# Designing a minibinder for a Gnk2-like domain

The target, a Gnk2-like domain-containing protein from the Heliantheae alliance, poses a problem of fit: its site mixes aromatic, aliphatic and polar groups across strands and loops. Which side chains should a 91-residue minibinder set against them? All structures and binding effects here are computed by a prediction model, not measured.

Target sequence: MVRYADNPNFGNIAEWGWFTPSATHAPTPANAGELEKALNDLSNQLKEKAKGVNNNRYGTGSINYGPGSKTLYAAMQCTRGMAIEECVKCLSDATNEIHKCCSKLRKTGGIVLSNKCSYWYEHFKFFP

Starting binder: MKKYSAKLYFIKEKKSSTLYLIIYDKKKKKLYVIEFTVSSNGIEVKEYKAKDPKATLEELNKKIKKSKGKQREYPADDMTDEEIEKLLKLQ

Folding the sequences together gives this model.
Amino acid sequence: MVRYADNPNFGNIAEWGWFTPSATHAPTPANAGELEKALNDLSNQLKEKAKGVNNNRYGTGSINYGPGSKTLYAAMQCTRGMAIEECVKCLSDATNEIHKCCSKLRKTGGIVLSNKCSYWYEHFKFFP
Amino acid sequence: MKKYSAKLYFIKEKKSSTLYLIIYDKKKKKLYVIEFTVSSNGIEVKEYKAKDPKATLEELNKKIKKSKGKQREYPADDMTDEEIEKLLKLQ
Repeated sequence: MVRYADNPNFGNIAEWGWFTPSATHAPTPANAGELEKALNDLSNQLKEKAKGVNNNRYGTGSINYGPGSKTLYAAMQCTRGMAIEECVKCLSDATNEIHKCCSKLRKTGGIVLSNKCSYWYEHFKFFP
Repeated sequence: MKKYSAKLYFIKEKKSSTLYLIIYDKKKKKLYVIEFTVSSNGIEVKEYKAKDPKATLEELNKKIKKSKGKQREYPADDMTDEEIEKLLKLQ
């Protein structure tokens, strides 16, 4: 992940920042447990992609989950060149954080980020 | 009363997509922008304070109009001031 800021305090306050879209009438996940499980499964898949030898430390993917076979899309990114073990740990921590801010609350999308990695999910394909 | 207002715009293009988180400090009249750009090369995060809020909003509005039919606007009014301050890391 490349972060660019023009304020020296920008990015230093909390280990994790987060935000979620809030759409009053967007489709809400059927229950938080199904969304959480789907995000855990995607986290495992995307961690494997982020280990790639080209050192992009990046993975994207999708998974079908729950009744009605909803599609969850996600992306994970660590700082490029980060050691694989450090990246996997950061993405595991990001998975815990995205549950706290977002999936436990049945949010349709969310992003968590730190100075080291990020995890982003939506119910639409946001990556090319 | 809330100190900040926030808006989210998602703009999808051929090779990349960008989520704009636009935060306005109502009292100080300062505009903060966080851009999350996703492409085949990964995710880039750009964070800045607009030097000219009006010009920055006009530029963003032009991008939004140009992407007609390929954008999403998210209401972000349920973000608390505390959550916004964590993202901005204001002291």

Each trial edits the binder and is compared with the parent sequence, the best design so far.

## Trial 1

Q: What does glutamate 44 to aspartate do in strand 4?

A: Predicted affinity is higher, and the edit is kept. Glu44 only grazes target Val2, whereas the shorter Asp44 forms a salt bridge with target Arg80, probably because its charge is better placed.

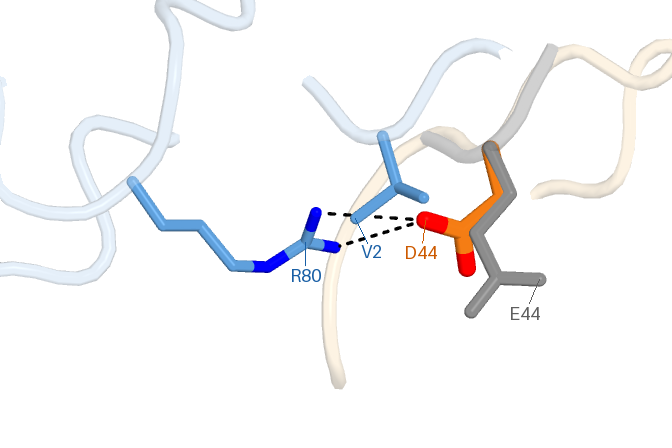
Glutamate 44 (gray) to aspartate (orange), with target Val2 and Arg80 (blue). Throughout, dashed lines are the polar contacts of just the one model drawn; a bond that most other predictions lack is treated as absent in the text.

## Trial 2

Q: What about phenylalanine 10 to tyrosine, lysine 14 to glutamate and serine 16 to alanine?

A: The predicted effect is negative. In strand 1, Tyr10 gains a hydrogen bond to target Phe126's backbone but loses target Trp120, perhaps a poor trade. Neither loop edit makes steady contact.

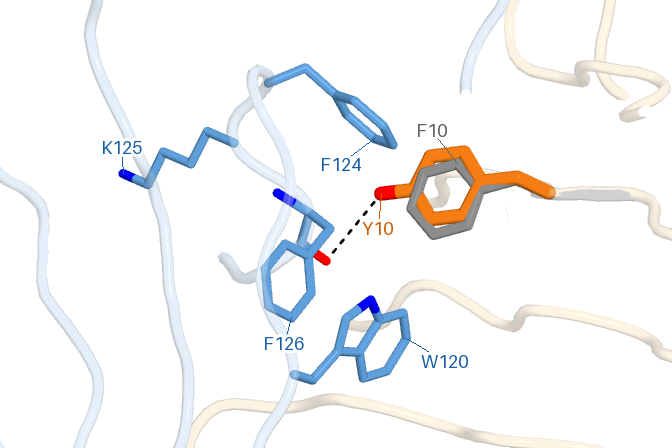
Phenylalanine 10 to tyrosine, with target Trp120, Phe124 and Phe126.

## Trial 3

Q: How do phenylalanine 10 to asparagine, isoleucine 43 to leucine and valine 45 to proline fare?

A: They are predicted to be strongly deleterious, and the pose shifts. Asn10 scarcely reaches the target's aromatics, and Leu43 leaves target Tyr58, Ala75 and Gln77. Pro45, lacking an amide hydrogen, loses valine's backbone pairing with target Val2 and Tyr4. Any of these could contribute.

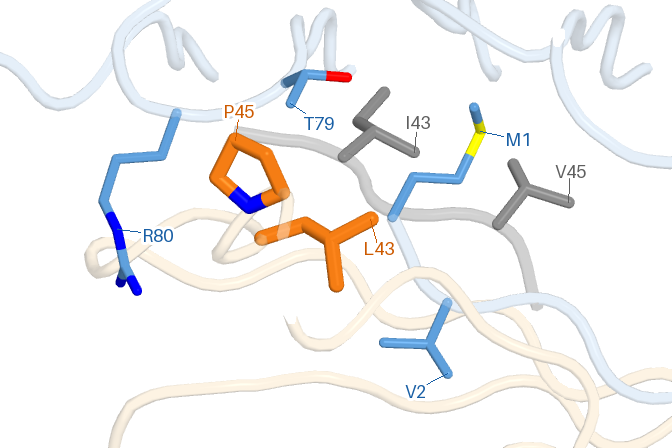
Isoleucine 43 to leucine and valine 45 to proline, old binder overlaid on the new pose, with target Val2, Thr79 and Arg80.

## Trial 4

Q: What follows from leucine 21 to glycine and lysine 89 to asparagine?

A: Predicted affinity is much lower, and the binder moves. Strand 2 loses Leu21's contact with target Phe19, and flexible glycine may also loosen the sheet. Position 89 has no steady contact either way.

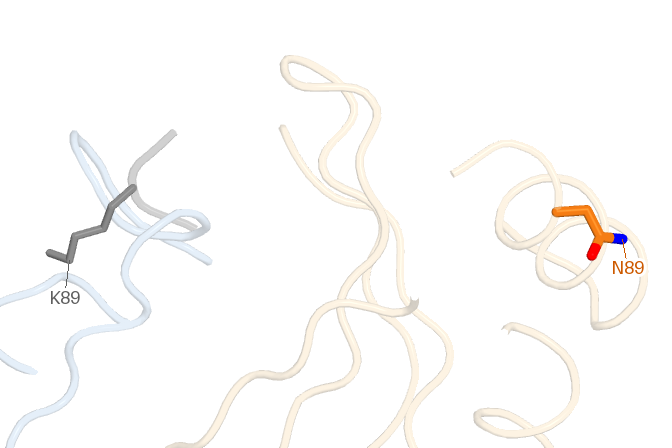
Lysine 89 to asparagine, old binder overlaid on the new pose, with no target residue near enough to draw.

## Trial 5

Q: What about leucine 19 to isoleucine, tyrosine 74 to glutamate and leucine 87 to methionine?

A: This set is expected to hurt, and the pose changes. Ile19 and Met87 reach additional target residues, but Glu74 in strand 5 gives up tyrosine's contacts with target Pro21, Ser22 and Phe124. Losing that ring is a plausible cause.

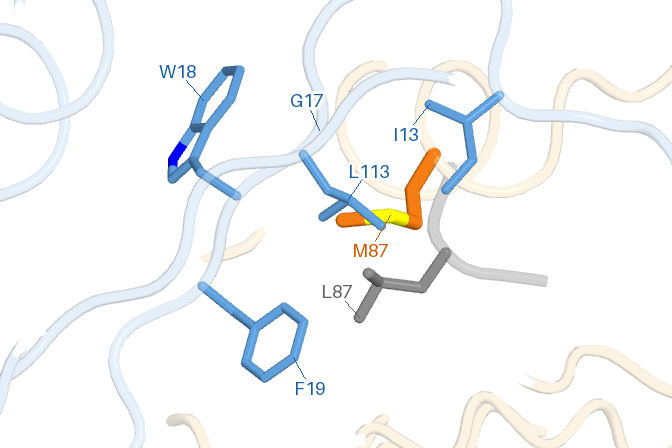
Leucine 87 to methionine, with target Ile13, Gly17, Trp18 and Phe19.

## Trial 6

Q: How does the binder respond to phenylalanine 10 to arginine and phenylalanine 36 to isoleucine?

A: The pair is predicted to be beneficial, and both join the parent sequence. Arg10 lies against target Phe124 and Phe126 but leaves Trp120. In strand 3, Ile36 retains target Phe19 and Trp120 while losing Ile111 and Leu113. Arginine's flat, charged end can suit aromatic rings, but the contacts do not explain the gain.

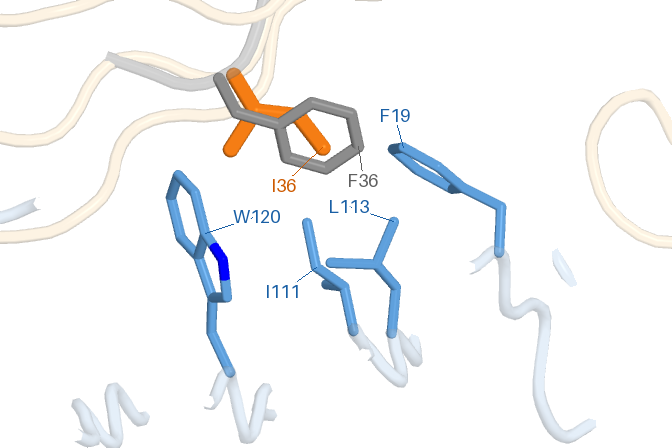
Phenylalanine 36 to isoleucine, with target Phe19, Ile111, Leu113 and Trp120.

## Trial 7

Q: What does lysine 86 to proline do in helix 2?

A: It is predicted to be neutral and is not kept. Both residues merely brush target Trp16, and proline also skims Gly17, so little seems at stake.

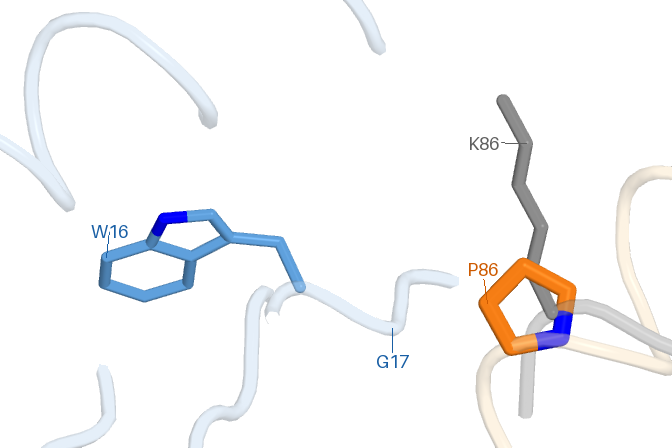
Lysine 86 to proline, with target Trp16 and Gly17.

## Trial 8

Q: What happens with isoleucine 43 to methionine?

A: Predicted affinity is about the same, so the parent sequence stands. The longer, flexible chain retains target Tyr58, Ala75 and Gln77 and adds Met76, Ser118 and Trp120. Broader contact need not bring a predicted gain.

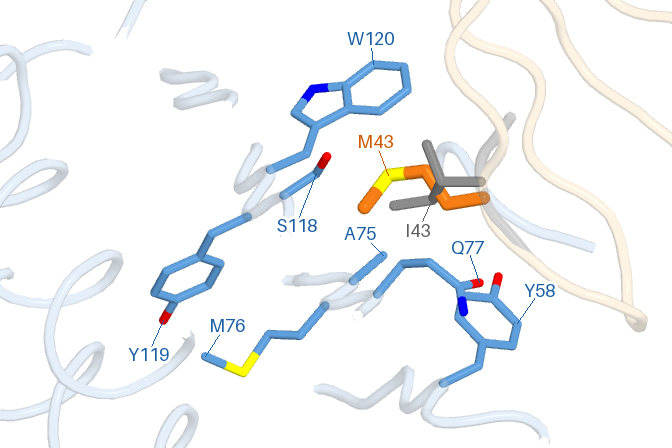
Isoleucine 43 to methionine, with target Tyr58, Met76, Gln77, Ser118 and Trp120.

## Trial 9

Q: What about valine 38 to isoleucine and serine 40 to glycine?

A: They are predicted to be harmless but are not adopted. Ile38 offers similar hydrocarbon to the same target rings, Trp120, Phe126 and Phe127. Loop position 40 stays at the fringe of target Tyr58 and Pro128.

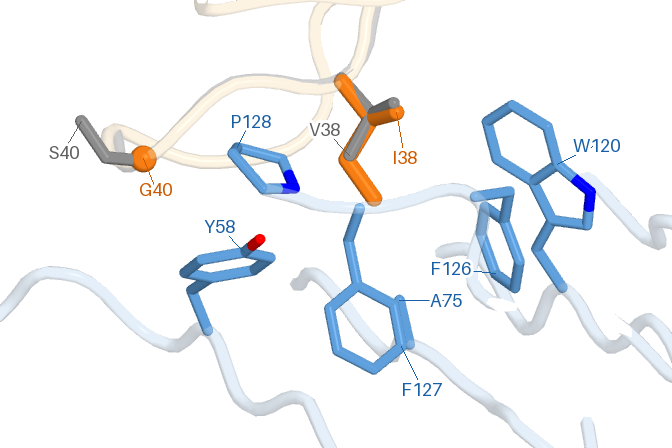
Valine 38 to isoleucine and serine 40 to glycine, with target Tyr58, Trp120, Phe126 and Phe127.

## Trial 10

Q: How do lysine 15 to alanine, asparagine 41 to proline and valine 45 to isoleucine fare?

A: The predicted effect is neutral, and none is kept. Pro41 loses a backbone hydrogen bond to target Arg80, while Ile45 trades target Met1 and Val2 for Leu113. Losses and gains may cancel. Position 15 remains peripheral.

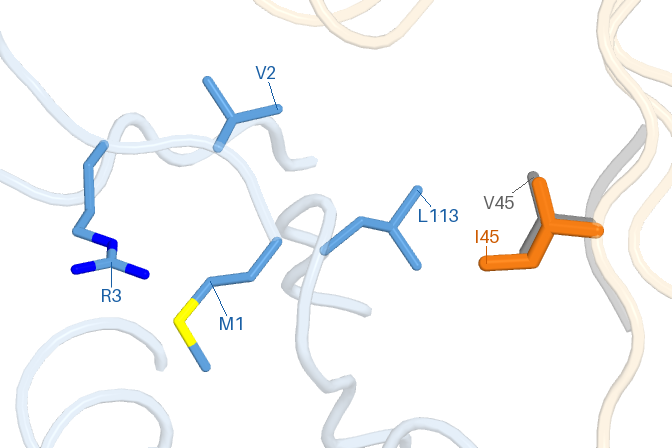
Valine 45 to isoleucine, with target Met1, Val2 and Leu113.

## Trial 11

Q: What follows from leucine 21 to alanine, tyrosine 32 to lysine and leucine 88 to isoleucine?

A: Predicted affinity is lower. Ala21 no longer reaches target Phe19, and the other positions have little or no target contact. As in trial 4, shrinking Leu21 is the likeliest cause, though it is never tested alone.

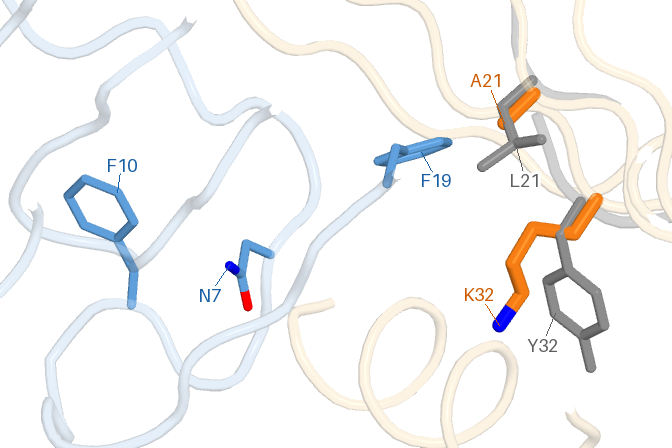
Leucine 21 to alanine and tyrosine 32 to lysine, with target Asn7, Phe10 and Phe19.

## Trial 12

Q: What about leucine 8 to isoleucine, isoleucine 43 to methionine and glutamate 83 to glutamine?

A: These are predicted to be helpful, and all are carried forward. Ile8 retains target Phe19 and Pro21, and Met43 spreads as in trial 8. In helix 2, Gln83 adds a hydrogen bond to target Trp18's backbone; its amide can donate one, unlike a carboxylate. Since Met43 alone is predicted to be neutral, the gain probably needs at least one other edit.

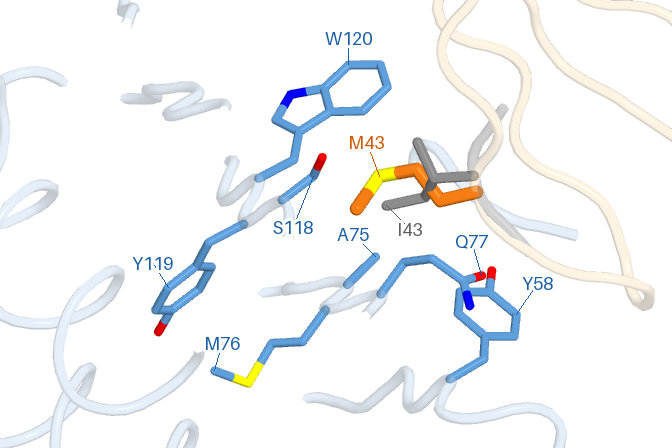
Isoleucine 43 to methionine, with target Tyr58, Ala75, Met76 and Trp120.

## Trial 13

Q: What comes of leucine 19 to aspartate, serine 40 to tryptophan and methionine 43 to tyrosine?

A: The predicted effect is strongly negative, and the binder cannot be placed reliably, so its new contacts are unknown. Aspartate would bring charge to where Leu19 meets target Phe19, Pro21 and Trp120, and the new rings might crowd target Tyr58.

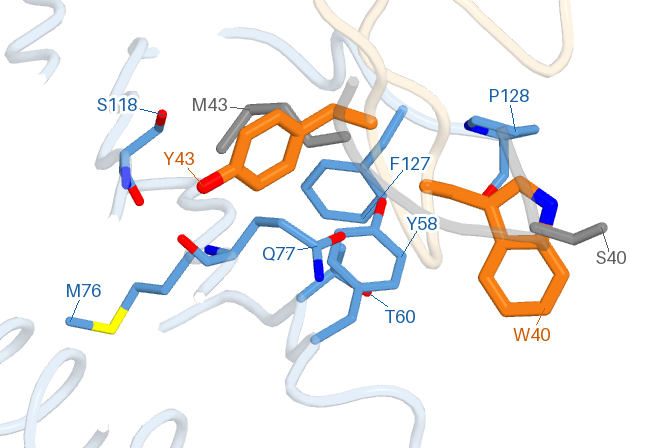
Methionine 43 to tyrosine and serine 40 to tryptophan, overlaid on the earlier pose, with target Tyr58, Gln77 and Pro128.

## Trial 14

Q: How do valine 38 to asparagine and leucine 87 to phenylalanine fare?

A: They are predicted to be harmful. Asn38 still meets target Trp120, Phe126 and Phe127, but burying a polar amide there may be costly. Phe87 adds target Trp18 and Leu113, while binder Ser39 loses its backbone hydrogen bond to target Tyr58. Either edit could be responsible.

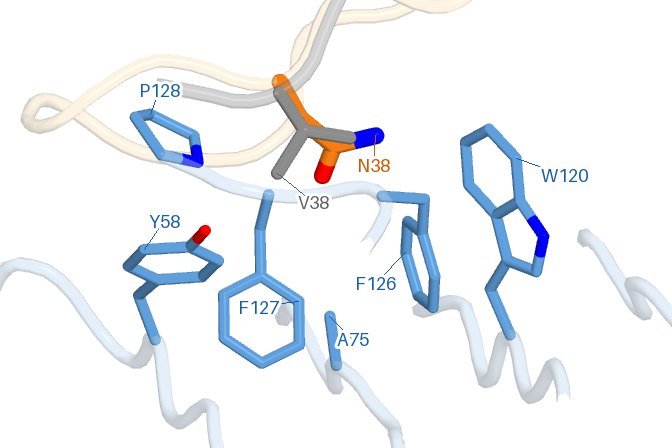
Valine 38 to asparagine, with target Trp120, Phe126 and Phe127.

## Trial 15

Q: What does leucine 19 to serine do?

A: Predicted affinity is lower. Small, polar Ser19 loses target Phe19 and Pro21 and only grazes Trp120. This isolated edit suggests that the position needs hydrophobic bulk.

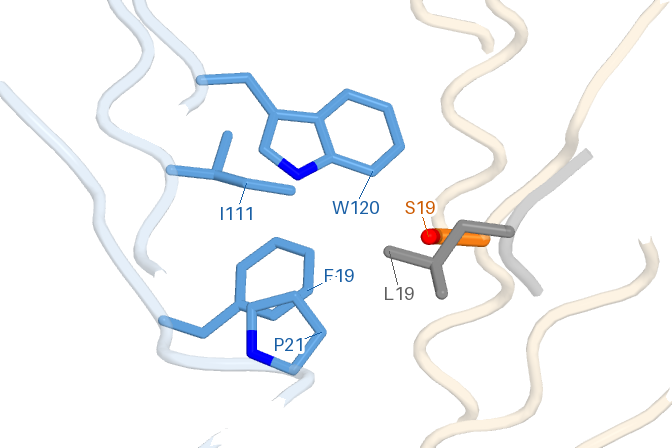
Leucine 19 to serine, with target Phe19, Pro21 and Trp120.

## Trial 16

Q: What about serine 16 to glycine and valine 38 to isoleucine?

A: Predicted affinity is essentially unchanged, and neither is kept. Ile38 again preserves valine's aromatic partners, while Gly16 just skims target Pro128.

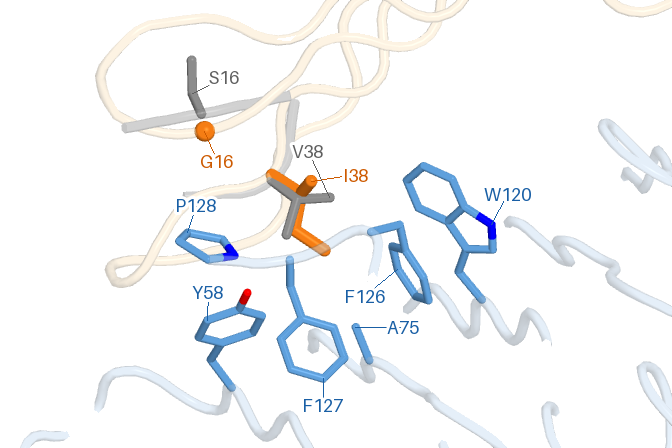
Valine 38 to isoleucine and serine 16 to glycine, with target Trp120, Phe126, Phe127 and Pro128.

## Trial 17

Q: What follows from arginine 10 to lysine, methionine 79 to phenylalanine and glutamine 83 to glutamate?

A: The combination is expected to hurt. Arg10 rests against target Trp120 and Phe124 in the parent sequence, whereas Lys10 makes only glancing contacts. Glu83 loses the hydrogen bond to target Trp18, and Phe79 retains target Phe19. Both losses could matter.

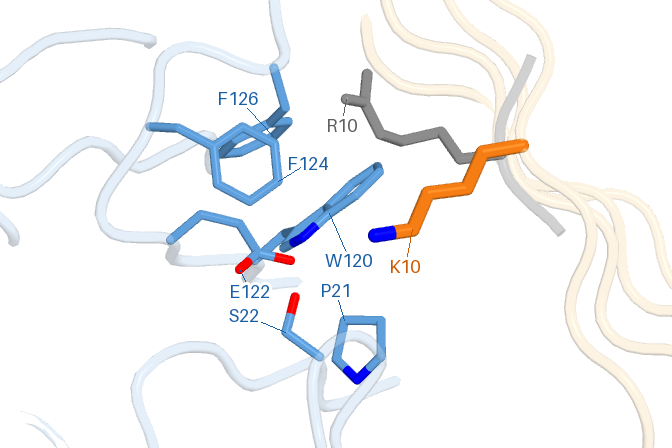
Arginine 10 to lysine, with target Trp120, Glu122 and Phe124.

## Trial 18

Q: How do lysine 15 to aspartate, asparagine 61 to glutamate and serine 67 to alanine fare?

A: They are predicted to be neutral and are not kept. Position 15 only brushes target Pro128, and the helix 1 positions make no steady contact, which probably explains the tolerance.

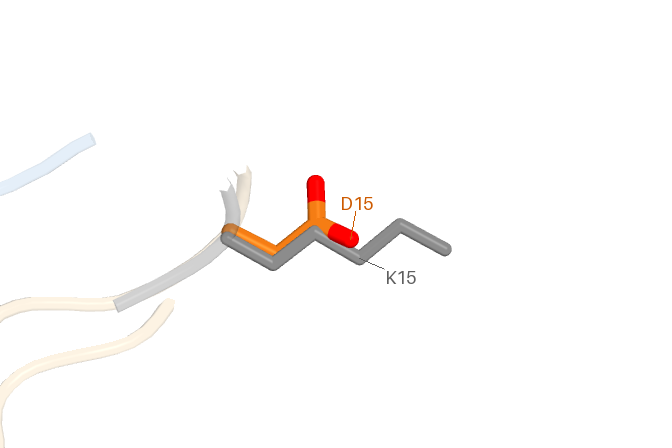
Lysine 15 to aspartate, with no target residue near enough to draw.

## The best design

The design from trial 12 is the best overall, carrying Ile8, Arg10, Ile36, Met43, Asp44 and Gln83. Its predicted affinity is much higher than the starting binder's, and its interface is modelled with confidence.

Final binder: MKKYSAKIYRIKEKKSSTLYLIIYDKKKKKLYVIEITVSSNGMDVKEYKAKDPKATLEELNKKIKKSKGKQREYPADDMTDEQIEKLLKLQ

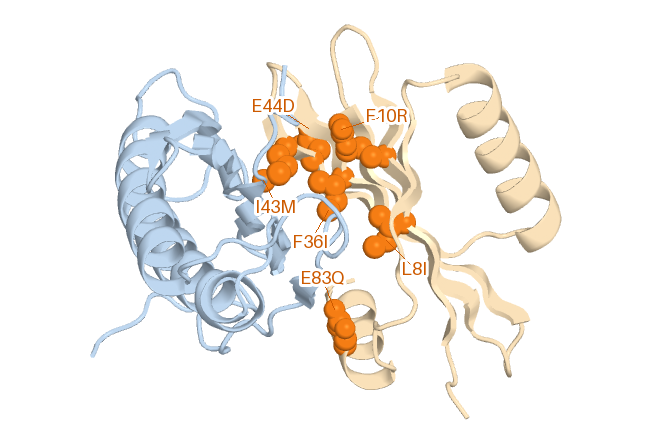
The final complex, with the target pale blue, the binder pale orange and the changed side chains as orange spheres.

## What this target wants

The predictions favor aliphatic side chains over target Phe19 and Trp120. Binder Leu19 has the most direct evidence, alongside Leu21, Ile8, Ile36, Met79 and Leu87. Position 38 accepts valine or isoleucine, and position 43 isoleucine or methionine. Binder Tyr74 covers target Pro21.

Among polar groups, they favor binder Asp44 against target Arg80 and, less certainly because the edits come in groups, Gln83 at target Trp18's backbone and Arg10 against target Trp120 and Phe124.

They argue against small or polar residues at binder position 19 and, more tentatively, against shrinking Leu21, asparagine at 38, glutamate at 74 and proline at 45. The edits tried at peripheral positions 15, 61, 67 and 86 make little predicted difference.